Mutating a minibinder against a DUF2911 protein

The target is a DUF2911 domain-containing protein from an unclassified Gemmatimonadota bacterium, possibly just one domain of it: MRIAWPLAAVMLAAAPPGSSQAAPFTCWIRGAADQLAQRQSPLDSTAVEMAGATVKVCYGRPSARGRKIMGGLVPFGEPWRLGANEATTIHVPFAAELAGVRVGAGTYTLYTIPGESRWQIAVNRGVQRWGVPIDEPVRAQDVGAGTVAVEKLDKDVETLTLKFAPVTEGGGATELVVEWEKTRVRIPVRRVGS

The starting design is an 87-residue minibinder: MDEKLKKAMENIIKELEKYGVKVEITESALETGEKIADGLAEVKKKHPDFNKKPAKEFHHAMLEYYFKEGEKGLIKLIFKLDRLLYV

A model of the two together, with the target as the first chain:
């Protein structure tokens, strides 16, 4: 019995219909795993259980390192990959709303357009790519976008951190909480039919 | 060195030349790319609003070249270029 090595993923017979019952989702990286040790922005993931199924985010974690990020290195009104290196992805094993954008089960990219008081959160189908550029070919794969409010933090968060808030009773809703420097946004994540 | 990468190198070198930075293309993608990255860092520091489009195209072409060919040493250059051009 042979393991299918090279990756059905390389064939990419189109994005498969998502199935959370097959295997745990593994973060995709571009290239061989041995380059991970050379990254200044480590690959990380965060996950939450919603009604017995796992929602998972994969992202690179840049640090501020004394730089002004929002409104500086990330100018307001310009696309930002919500991470580092590969595109930031969210895997949902069920039909969901992400920032109010309806999607079927599967894996999607999240990218942002930060504003001073609000961020746009874009949901995109281009999942196996480097996180930049976010240009017209990438944007052509947008599913939709929502808007979230900016909250200000008292203390700096040095390294980009994504965490899920506690899930509502019944497992129907949570938020992906994004924090970096003194900025927090909350991205609603809702199971459809809850 | 493939044709897409060579063209992207020529374009960014031409852009850098506007700021007094000269880079010769050699047969080594790594050697040429490191010199481009050094020049880019210098230009960015002195002229932060320079036209970044040729540099971003070069970064993308270098990414494609590295992930197709697997030449050792290029991954550090790719991360350096990413940091120079993006967050």
């Amino acid at each position: 019995m042979r393991i299918a090595w090279p990756l059905a993923a390389v064939m990419l017979a189109a994005a498969p219909p998502g199935s959370s019952q097959a295997a745990p989702f593994t973060c995709w990286i571009r290239g061989a795993a041995d380059q991970l040790a050379q990254r200044q922005s480590p690959l990380d993931s965060t996950a939450v259980e919603m009604a017995g199924a796992t929602v998972k985010v994969c992202y690179g974690r840049p640090s501020a390192r004394g730089r002004k990020i929002m409104g500086g290195l990330v100018p307001f009104g310009e696309p930002w990959r919500l991470g580092a290196n590969e595109a930031t992805t969210i895997h949902v094993p069920f039909a969901a709303e992400l920032a109010g954008v309806r999607v079927g089960a599967g894996t999607y990219t999240l990218y942002t357009i930060p504003g001073e008081s609000r961020w746009q959160i874009a949901v995109n189908r281009g999942v196996q790519r480097w996180g930049v550029p976010i240009d017209e070919p990438v944007r052509a794969q947008d599913v939709g976008a929502g808007t979230v409010a900016v909250e200000k933090l008292d203390k700096d968060v040095e390294t980009l951190t994504l965490k899920f808030a506690p899930v509502t009773e019944g497992g129907g809703a949570t938020e992906l909480v994004v924090e970096w420097e003194k900025t927090r946004v909350r991205i609603p994540v809702r199971r459809v039919g809850s | 060195m493939d044709e897409k990468l060579k063209k992207a190198m020529e374009n960014i070198i031409k852009e850098l030349e506007k700021y007094g930075v000269k880079v010769e293309i050699t047969e080594s993608a790594l050697e040429t790319g490191e010199k481009i990255a050094d020049g880019l860092a210098e230009v960015k520091k002195k002229h932060p609003d320079f036209n970044k489009k040729p540099a971003k195209e070069f970064h993308h072409a270098m990414l494609e070249y590295y992930f197709k060919e697997g030449e050792k040493g290029l991954i550090k250059l790719i991360f350096k270029l990413d940091r120079l051009l993006y967050v």

The binder lays its third and fourth helices against a patch made mostly of loops. Its Leu63, Phe67 and Phe79 gather around target Trp130, while its Asp82 hydrogen-bonds to that tryptophan and forms a salt bridge with target Arg81. Binder Ile75, Arg83 and Tyr86 meet target Gln35, Gln40 and Val132, respectively.

Every structure and outcome here is computed, and none has been confirmed by experiment. Each mutant is made from, and compared with, the best design so far, called the template.

Problem. Judge the mutant with Leu63 to His, Glu64 to Lys and Asp82 to Arg: does binding drop?

Solution. Yes, predicted binding drops sharply, and the binder can no longer be placed reliably. Arg82 would put a positive charge where a negative one paired with target Arg81, and His63 would bring a polar ring to target Trp130. Either could hurt, but the three mutations cannot be separated. The template stays.

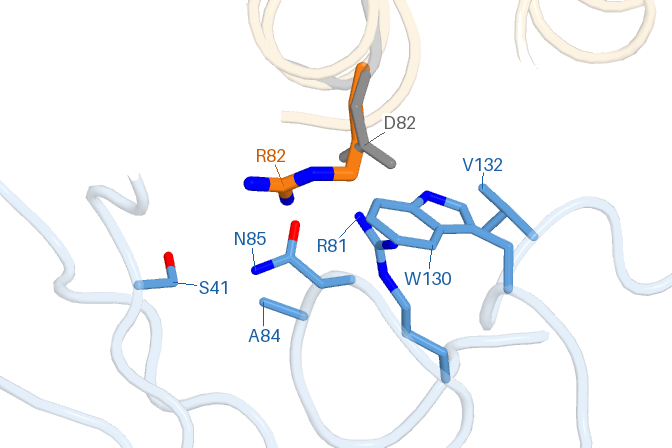
Asp82 to Arg, laid onto the earlier pose near target Arg81 and Trp130, with the old side chain gray, the new one orange and target residues blue. Only one of the repeated predictions is pictured each time, with dashes for its possible hydrogen bonds; only those that persist from model to model count as bonds in the text.

Problem. Comment on whether Lys56 to Arg, Phe79 to Tyr and Arg83 to His together favour or disfavour binding.

Solution. They favour predicted binding. Tyr79 keeps the ring's contacts with target Arg39 and Trp130, reaches Gln38 and adds a hydrogen bond to Arg39. His83 rests against target Gln40 and Arg65, giving up a hydrogen bond to the first but removing a like charge beside the second. Arg56 makes no lasting contact. The credit belongs to the set, and all three enter the template.

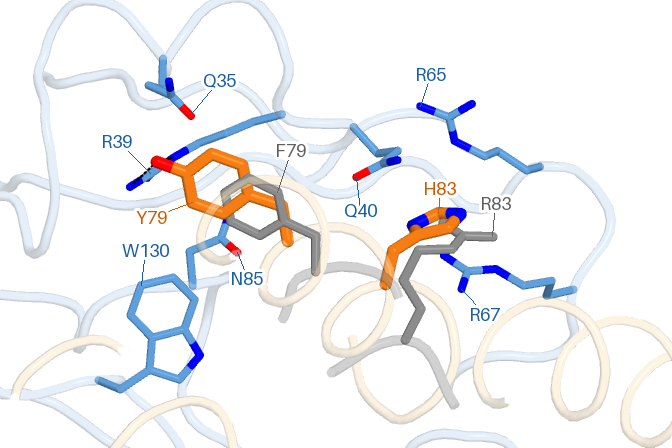
Phe79 to Tyr and Arg83 to His, with target Arg39, Gln40, Arg65 and Trp130.

Problem. Should the Val87 to Gly mutant bind worse than the template?

Solution. No, it is expected to bind better. Valine touched target Leu73, Val74 and Trp180, with backbone hydrogen bonds to Trp80 and Arg81. Glycine trades these for a backbone hydrogen bond to target Ser41, and binder Tyr86 now leans on target Arg81. Perhaps a small, flexible last residue lets the helix end settle more comfortably. Gly87 is carried forward.

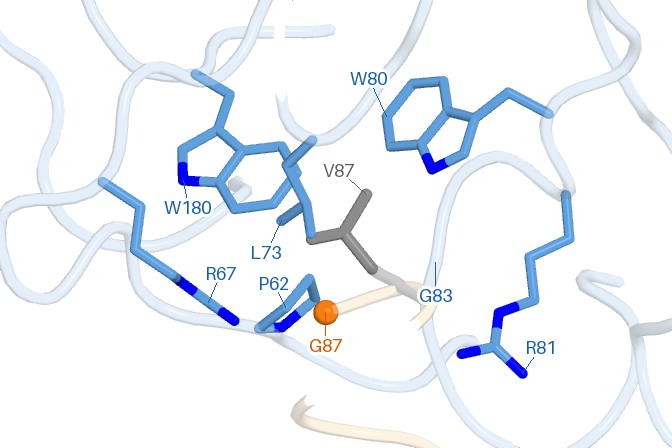
Val87 to Gly, with target Leu73, Trp80, Arg81 and Trp180.

Problem. Does Leu63 to Ala favour binding or disfavour it?

Solution. It strongly disfavours it in the prediction. Leucine lay against target Trp130, and alanine is too short to stay in touch. The likely cost is lost nonpolar cover on the large indole ring. Leu63 stays.

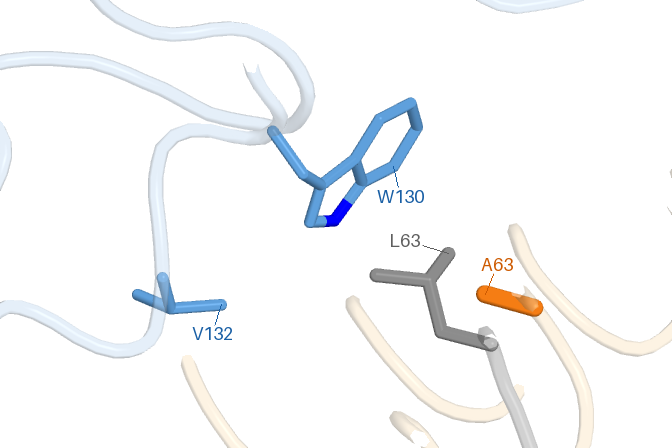
Leu63 to Ala, beside target Trp130 and Val132.

Problem. Judge the His83 to Arg mutant: does binding drop?

Solution. Yes, modelled binding falls steeply. Arginine regains its hydrogen bond to target Gln40 but loses histidine's contact with Arg65 and backbone hydrogen bond to Arg67. Binder Tyr86 and Gly87 also lose contacts. A long cation probably sits poorly near two target arginines, and this lone reversal suggests that histidine contributed to the earlier gain. His83 stays.

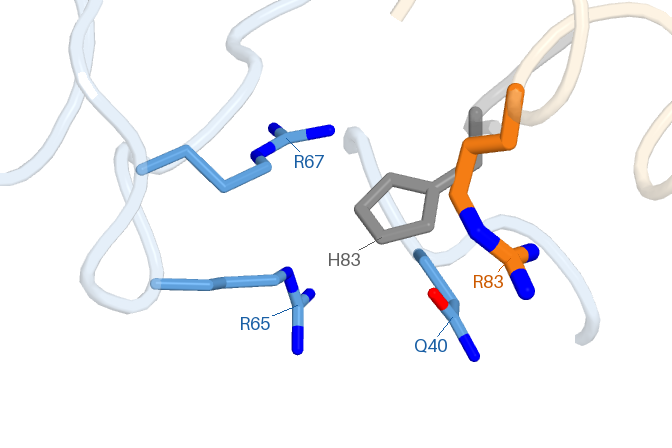
His83 to Arg, with target Gln40, Arg65 and Arg67.

Problem. Comment on whether Leu63 to Tyr, Lys80 to Leu and Gly87 to Ile favour or disfavour binding.

Solution. Together they disfavour predicted binding. Tyr63 still meets target Trp130 and adds a hydrogen bond to Arg30, while position 80 only grazes target Gln40 either way. Ile87 touches target Pro62, but the bond to Ser41 goes, as does binder Tyr86's contact with target Arg81. Bulk at the chain end may be the trouble, though it is not tested alone here. None is kept.

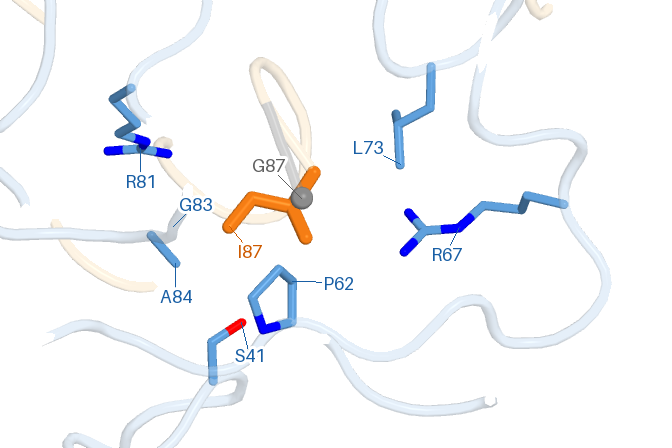
Gly87 to Ile, with target Ser41, Pro62 and Arg81.

Problem. Should a mutant with Arg56 to His, Tyr79 to Asn, Tyr86 to Ala and Gly87 to Lys bind worse than the template?

Solution. Yes, far worse by prediction, with no dependable placement on the target. It removes the ring against target Gln38, Arg39 and Trp130, the ring against Arg81 and Val132, and an arginine that pairs with target Glu78 in the template's model. Losing so much aromatic surface is a plausible cause, but no single mutation can be blamed. The template stands.

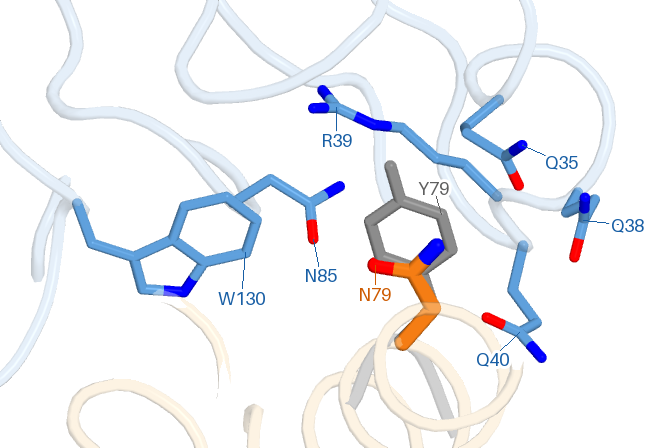
Tyr79 to Asn, laid onto the earlier pose near target Gln38, Arg39 and Trp130.

Problem. Does Leu63 to Ile favour binding or disfavour it?

Solution. It disfavours computed binding. Isoleucine still touches target Trp130, and a few contacts appear elsewhere, though binder His83 loses its backbone bond to target Arg67. As the two side chains are the same size, shape presumably matters: isoleucine branches nearer the backbone and suits a helix less well. Leucine remains.

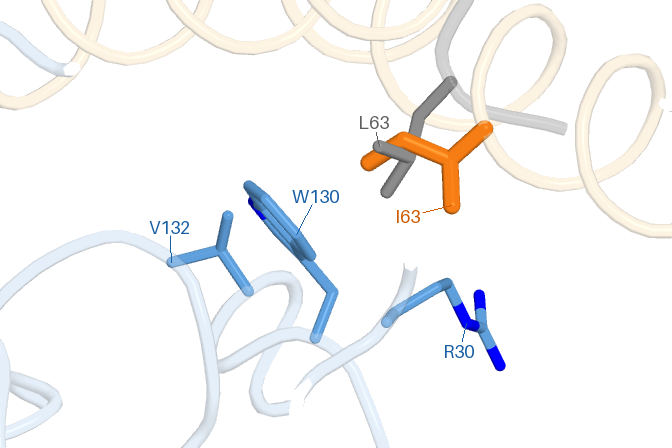
Leu63 to Ile, with target Arg30, Trp130 and Val132.

Problem. Judge the Tyr86 to Leu mutant: does binding drop?

Solution. Yes, the predicted drop is large. Leucine touches the same target residues, Arg81 and Val132, so the contacts alone do not explain it. A broad, flat ring may cover them better than a branched aliphatic chain can. Tyr86 stays.

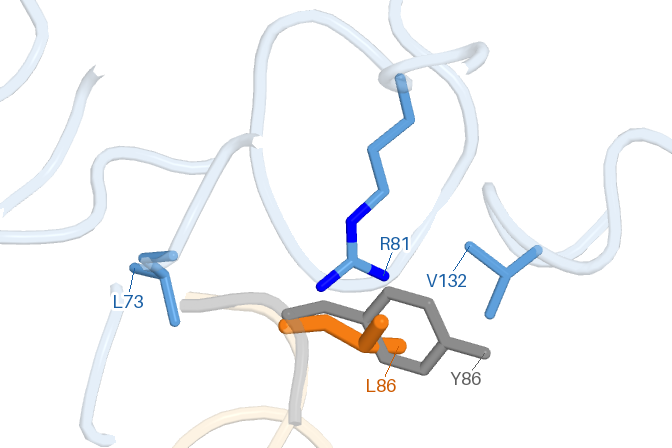
Tyr86 to Leu, with target Leu73, Arg81 and Val132.

Problem. Comment on whether Lys72 to Glu favours or disfavours binding.

Solution. It favours binding, as modelled. Neither residue holds a contact with the target, so there is no direct explanation. The site is rich in arginine, and a more negative binder may suit it at a distance. Glu72 joins the template.

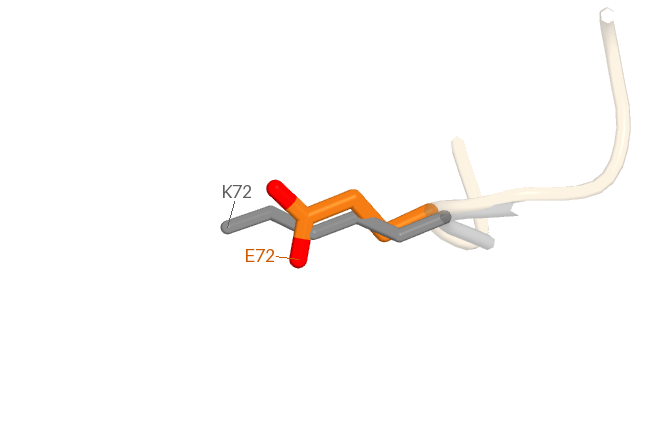
Lys72 to Glu, with no target residue close enough to be drawn.

Problem. Should the Ile75 to Thr mutant bind worse than the template?

Solution. Yes, it is predicted to bind worse. Threonine keeps the contact with target Gln35 and adds a hydrogen bond to it. In this setting, that bond may not repay the smaller nonpolar surface and the cost of displacing water. The template is unchanged.

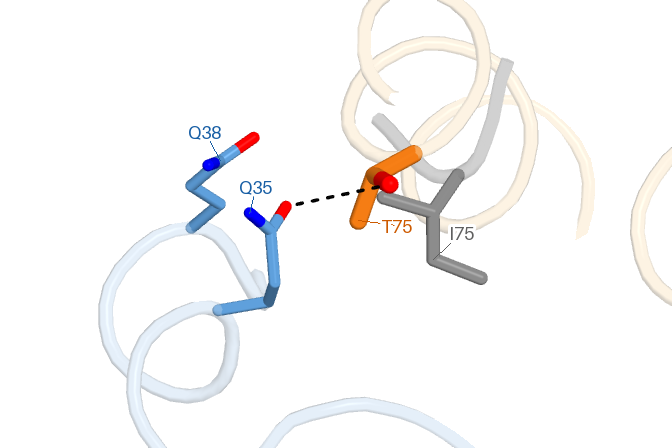
Ile75 to Thr, beside target Gln35 and Gln38.

Problem. Do His59 to Tyr, His83 to Lys, Tyr86 to Met and Gly87 to Asn favour binding or disfavour it?

Solution. They heavily disfavour predicted binding, and the binder's position becomes uncertain. Lys83 would return a positive charge to the neighbourhood of target Arg65 and Arg67, and Met86 removes the ring from target Val132. Both echo earlier single mutations, although the share of each of the four is unknown. All are dropped.

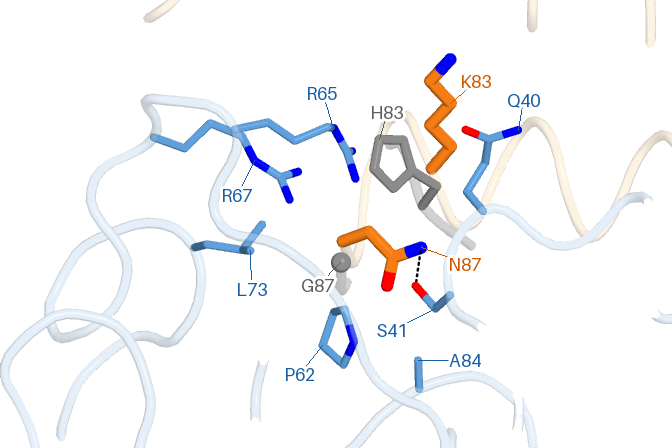
Gly87 to Asn and His83 to Lys, with target Gln40, Ser41, Arg65 and Arg67.

Problem. Judge the mutant with His59 to Ala, Phe67 to Tyr, Lys80 to Arg and Tyr86 to Leu: does binding drop?

Solution. Yes, computed binding drops a long way. Ala59 loses a faint touch on target Trp130 and Val132, Tyr67 keeps target Arg30 but loses Gly31, and Arg80 merely brushes target Gln40. Leu86 holds target Val132 and makes a backbone hydrogen bond to Arg81, yet it was costly alone and may account for much of this loss. The template stays.

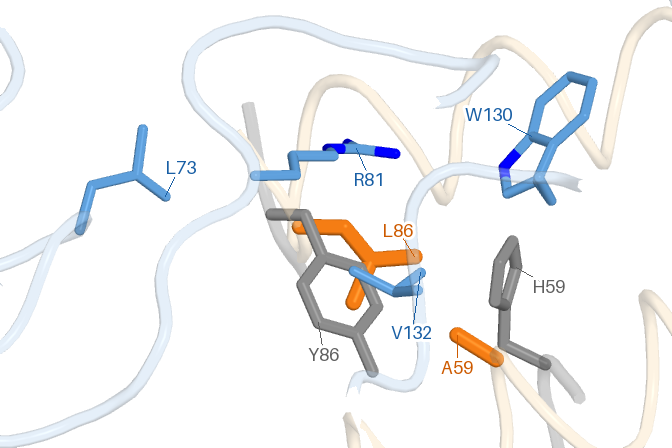
Tyr86 to Leu and His59 to Ala, with target Arg81, Trp130 and Val132.

Problem. Comment on whether His59 to Phe, Glu71 to Asp, Ile75 to Thr and Lys80 to Glu favour or disfavour binding.

Solution. They favour predicted binding, and the pose shifts. Phe59 sits against target Val132, which histidine only skimmed, and Thr75 hydrogen-bonds to target Gln35. Asp71 and Glu80 lie just within reach of target Arg30 and Gln40, respectively. Binder Tyr66 gains a hydrogen bond and contact with target Arg30, and binder Phe67 reaches target Trp28, while the backbone bonds of His83 and Gly87 disappear. Since Thr75 was unfavourable alone, either the other mutations outweigh it or the new pose suits it. All four are carried forward.

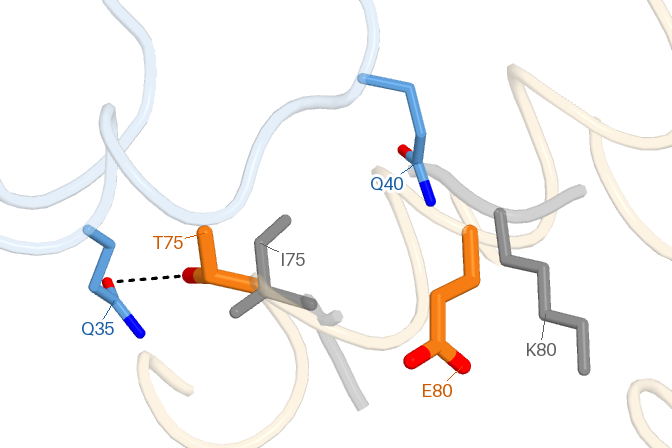
Ile75 to Thr and Lys80 to Glu, with target Gln35 and Gln40.

Problem. Should a mutant with Phe59 to Asn, Tyr66 to Phe and Glu80 to Met bind worse than the template?

Solution. Yes, it is expected to bind worse. Asn59 hardly reaches target Val132, and Phe66, lacking the hydroxyl, lets go of target Arg30. Met80 remains marginal at target Gln40 but removes a negative charge. Any of these could contribute, and none is kept.

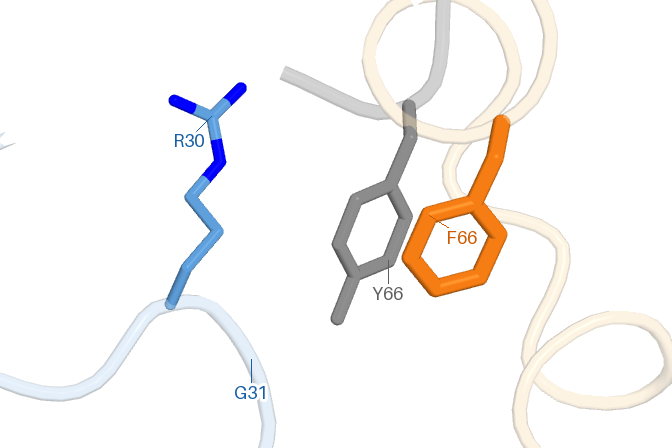
Tyr66 to Phe, beside target Arg30 and Gly31.

The best design overall carries Arg56, Phe59, Asp71, Glu72, Thr75, Tyr79, Glu80, His83 and Gly87. It is predicted to bind far better than the start, with a confidently modelled interface.

Its sequence is: MDEKLKKAMENIIKELEKYGVKVEITESALETGEKIADGLAEVKKKHPDFNKKPAREFFHAMLEYYFKEGDEGLTKLIYELDHLLYG

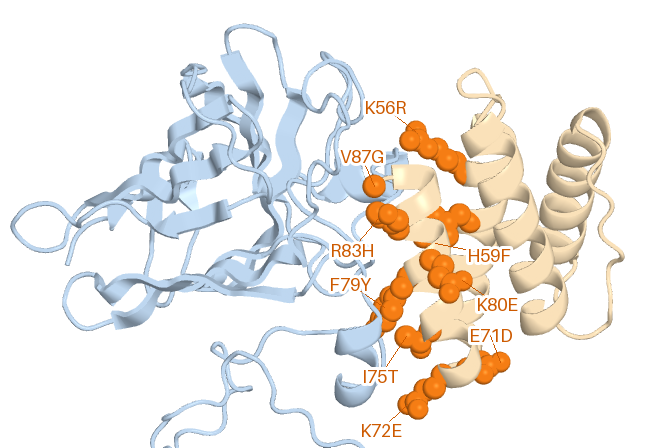
The whole final complex, with the target pale blue, the binder pale orange and side chains that differ from the start as orange spheres.

What does this target want? The predictions favour a binder that surrounds target Trp130 with Leu63, Phe67, Ile78 and Tyr79, while Asp82 hydrogen-bonds to it and pairs with target Arg81. Single mutations most directly support leucine at binder position 63, histidine at 83, tyrosine at 86 against target Val132, glycine at 87 and glutamate at 72. Binder Phe59 against target Val132, Tyr66 bonded to target Arg30 and Tyr79 bonded to target Arg39 also appear useful, though their evidence comes from combined mutations.

The predictions argue against shrinking or reshaping Leu63, removing the ring at 86, adding bulk at the chain end and bringing positive charge near the target's arginines. They also give no reason to trade nonpolar surface for a hydrogen bond unless the surrounding fit improves with it.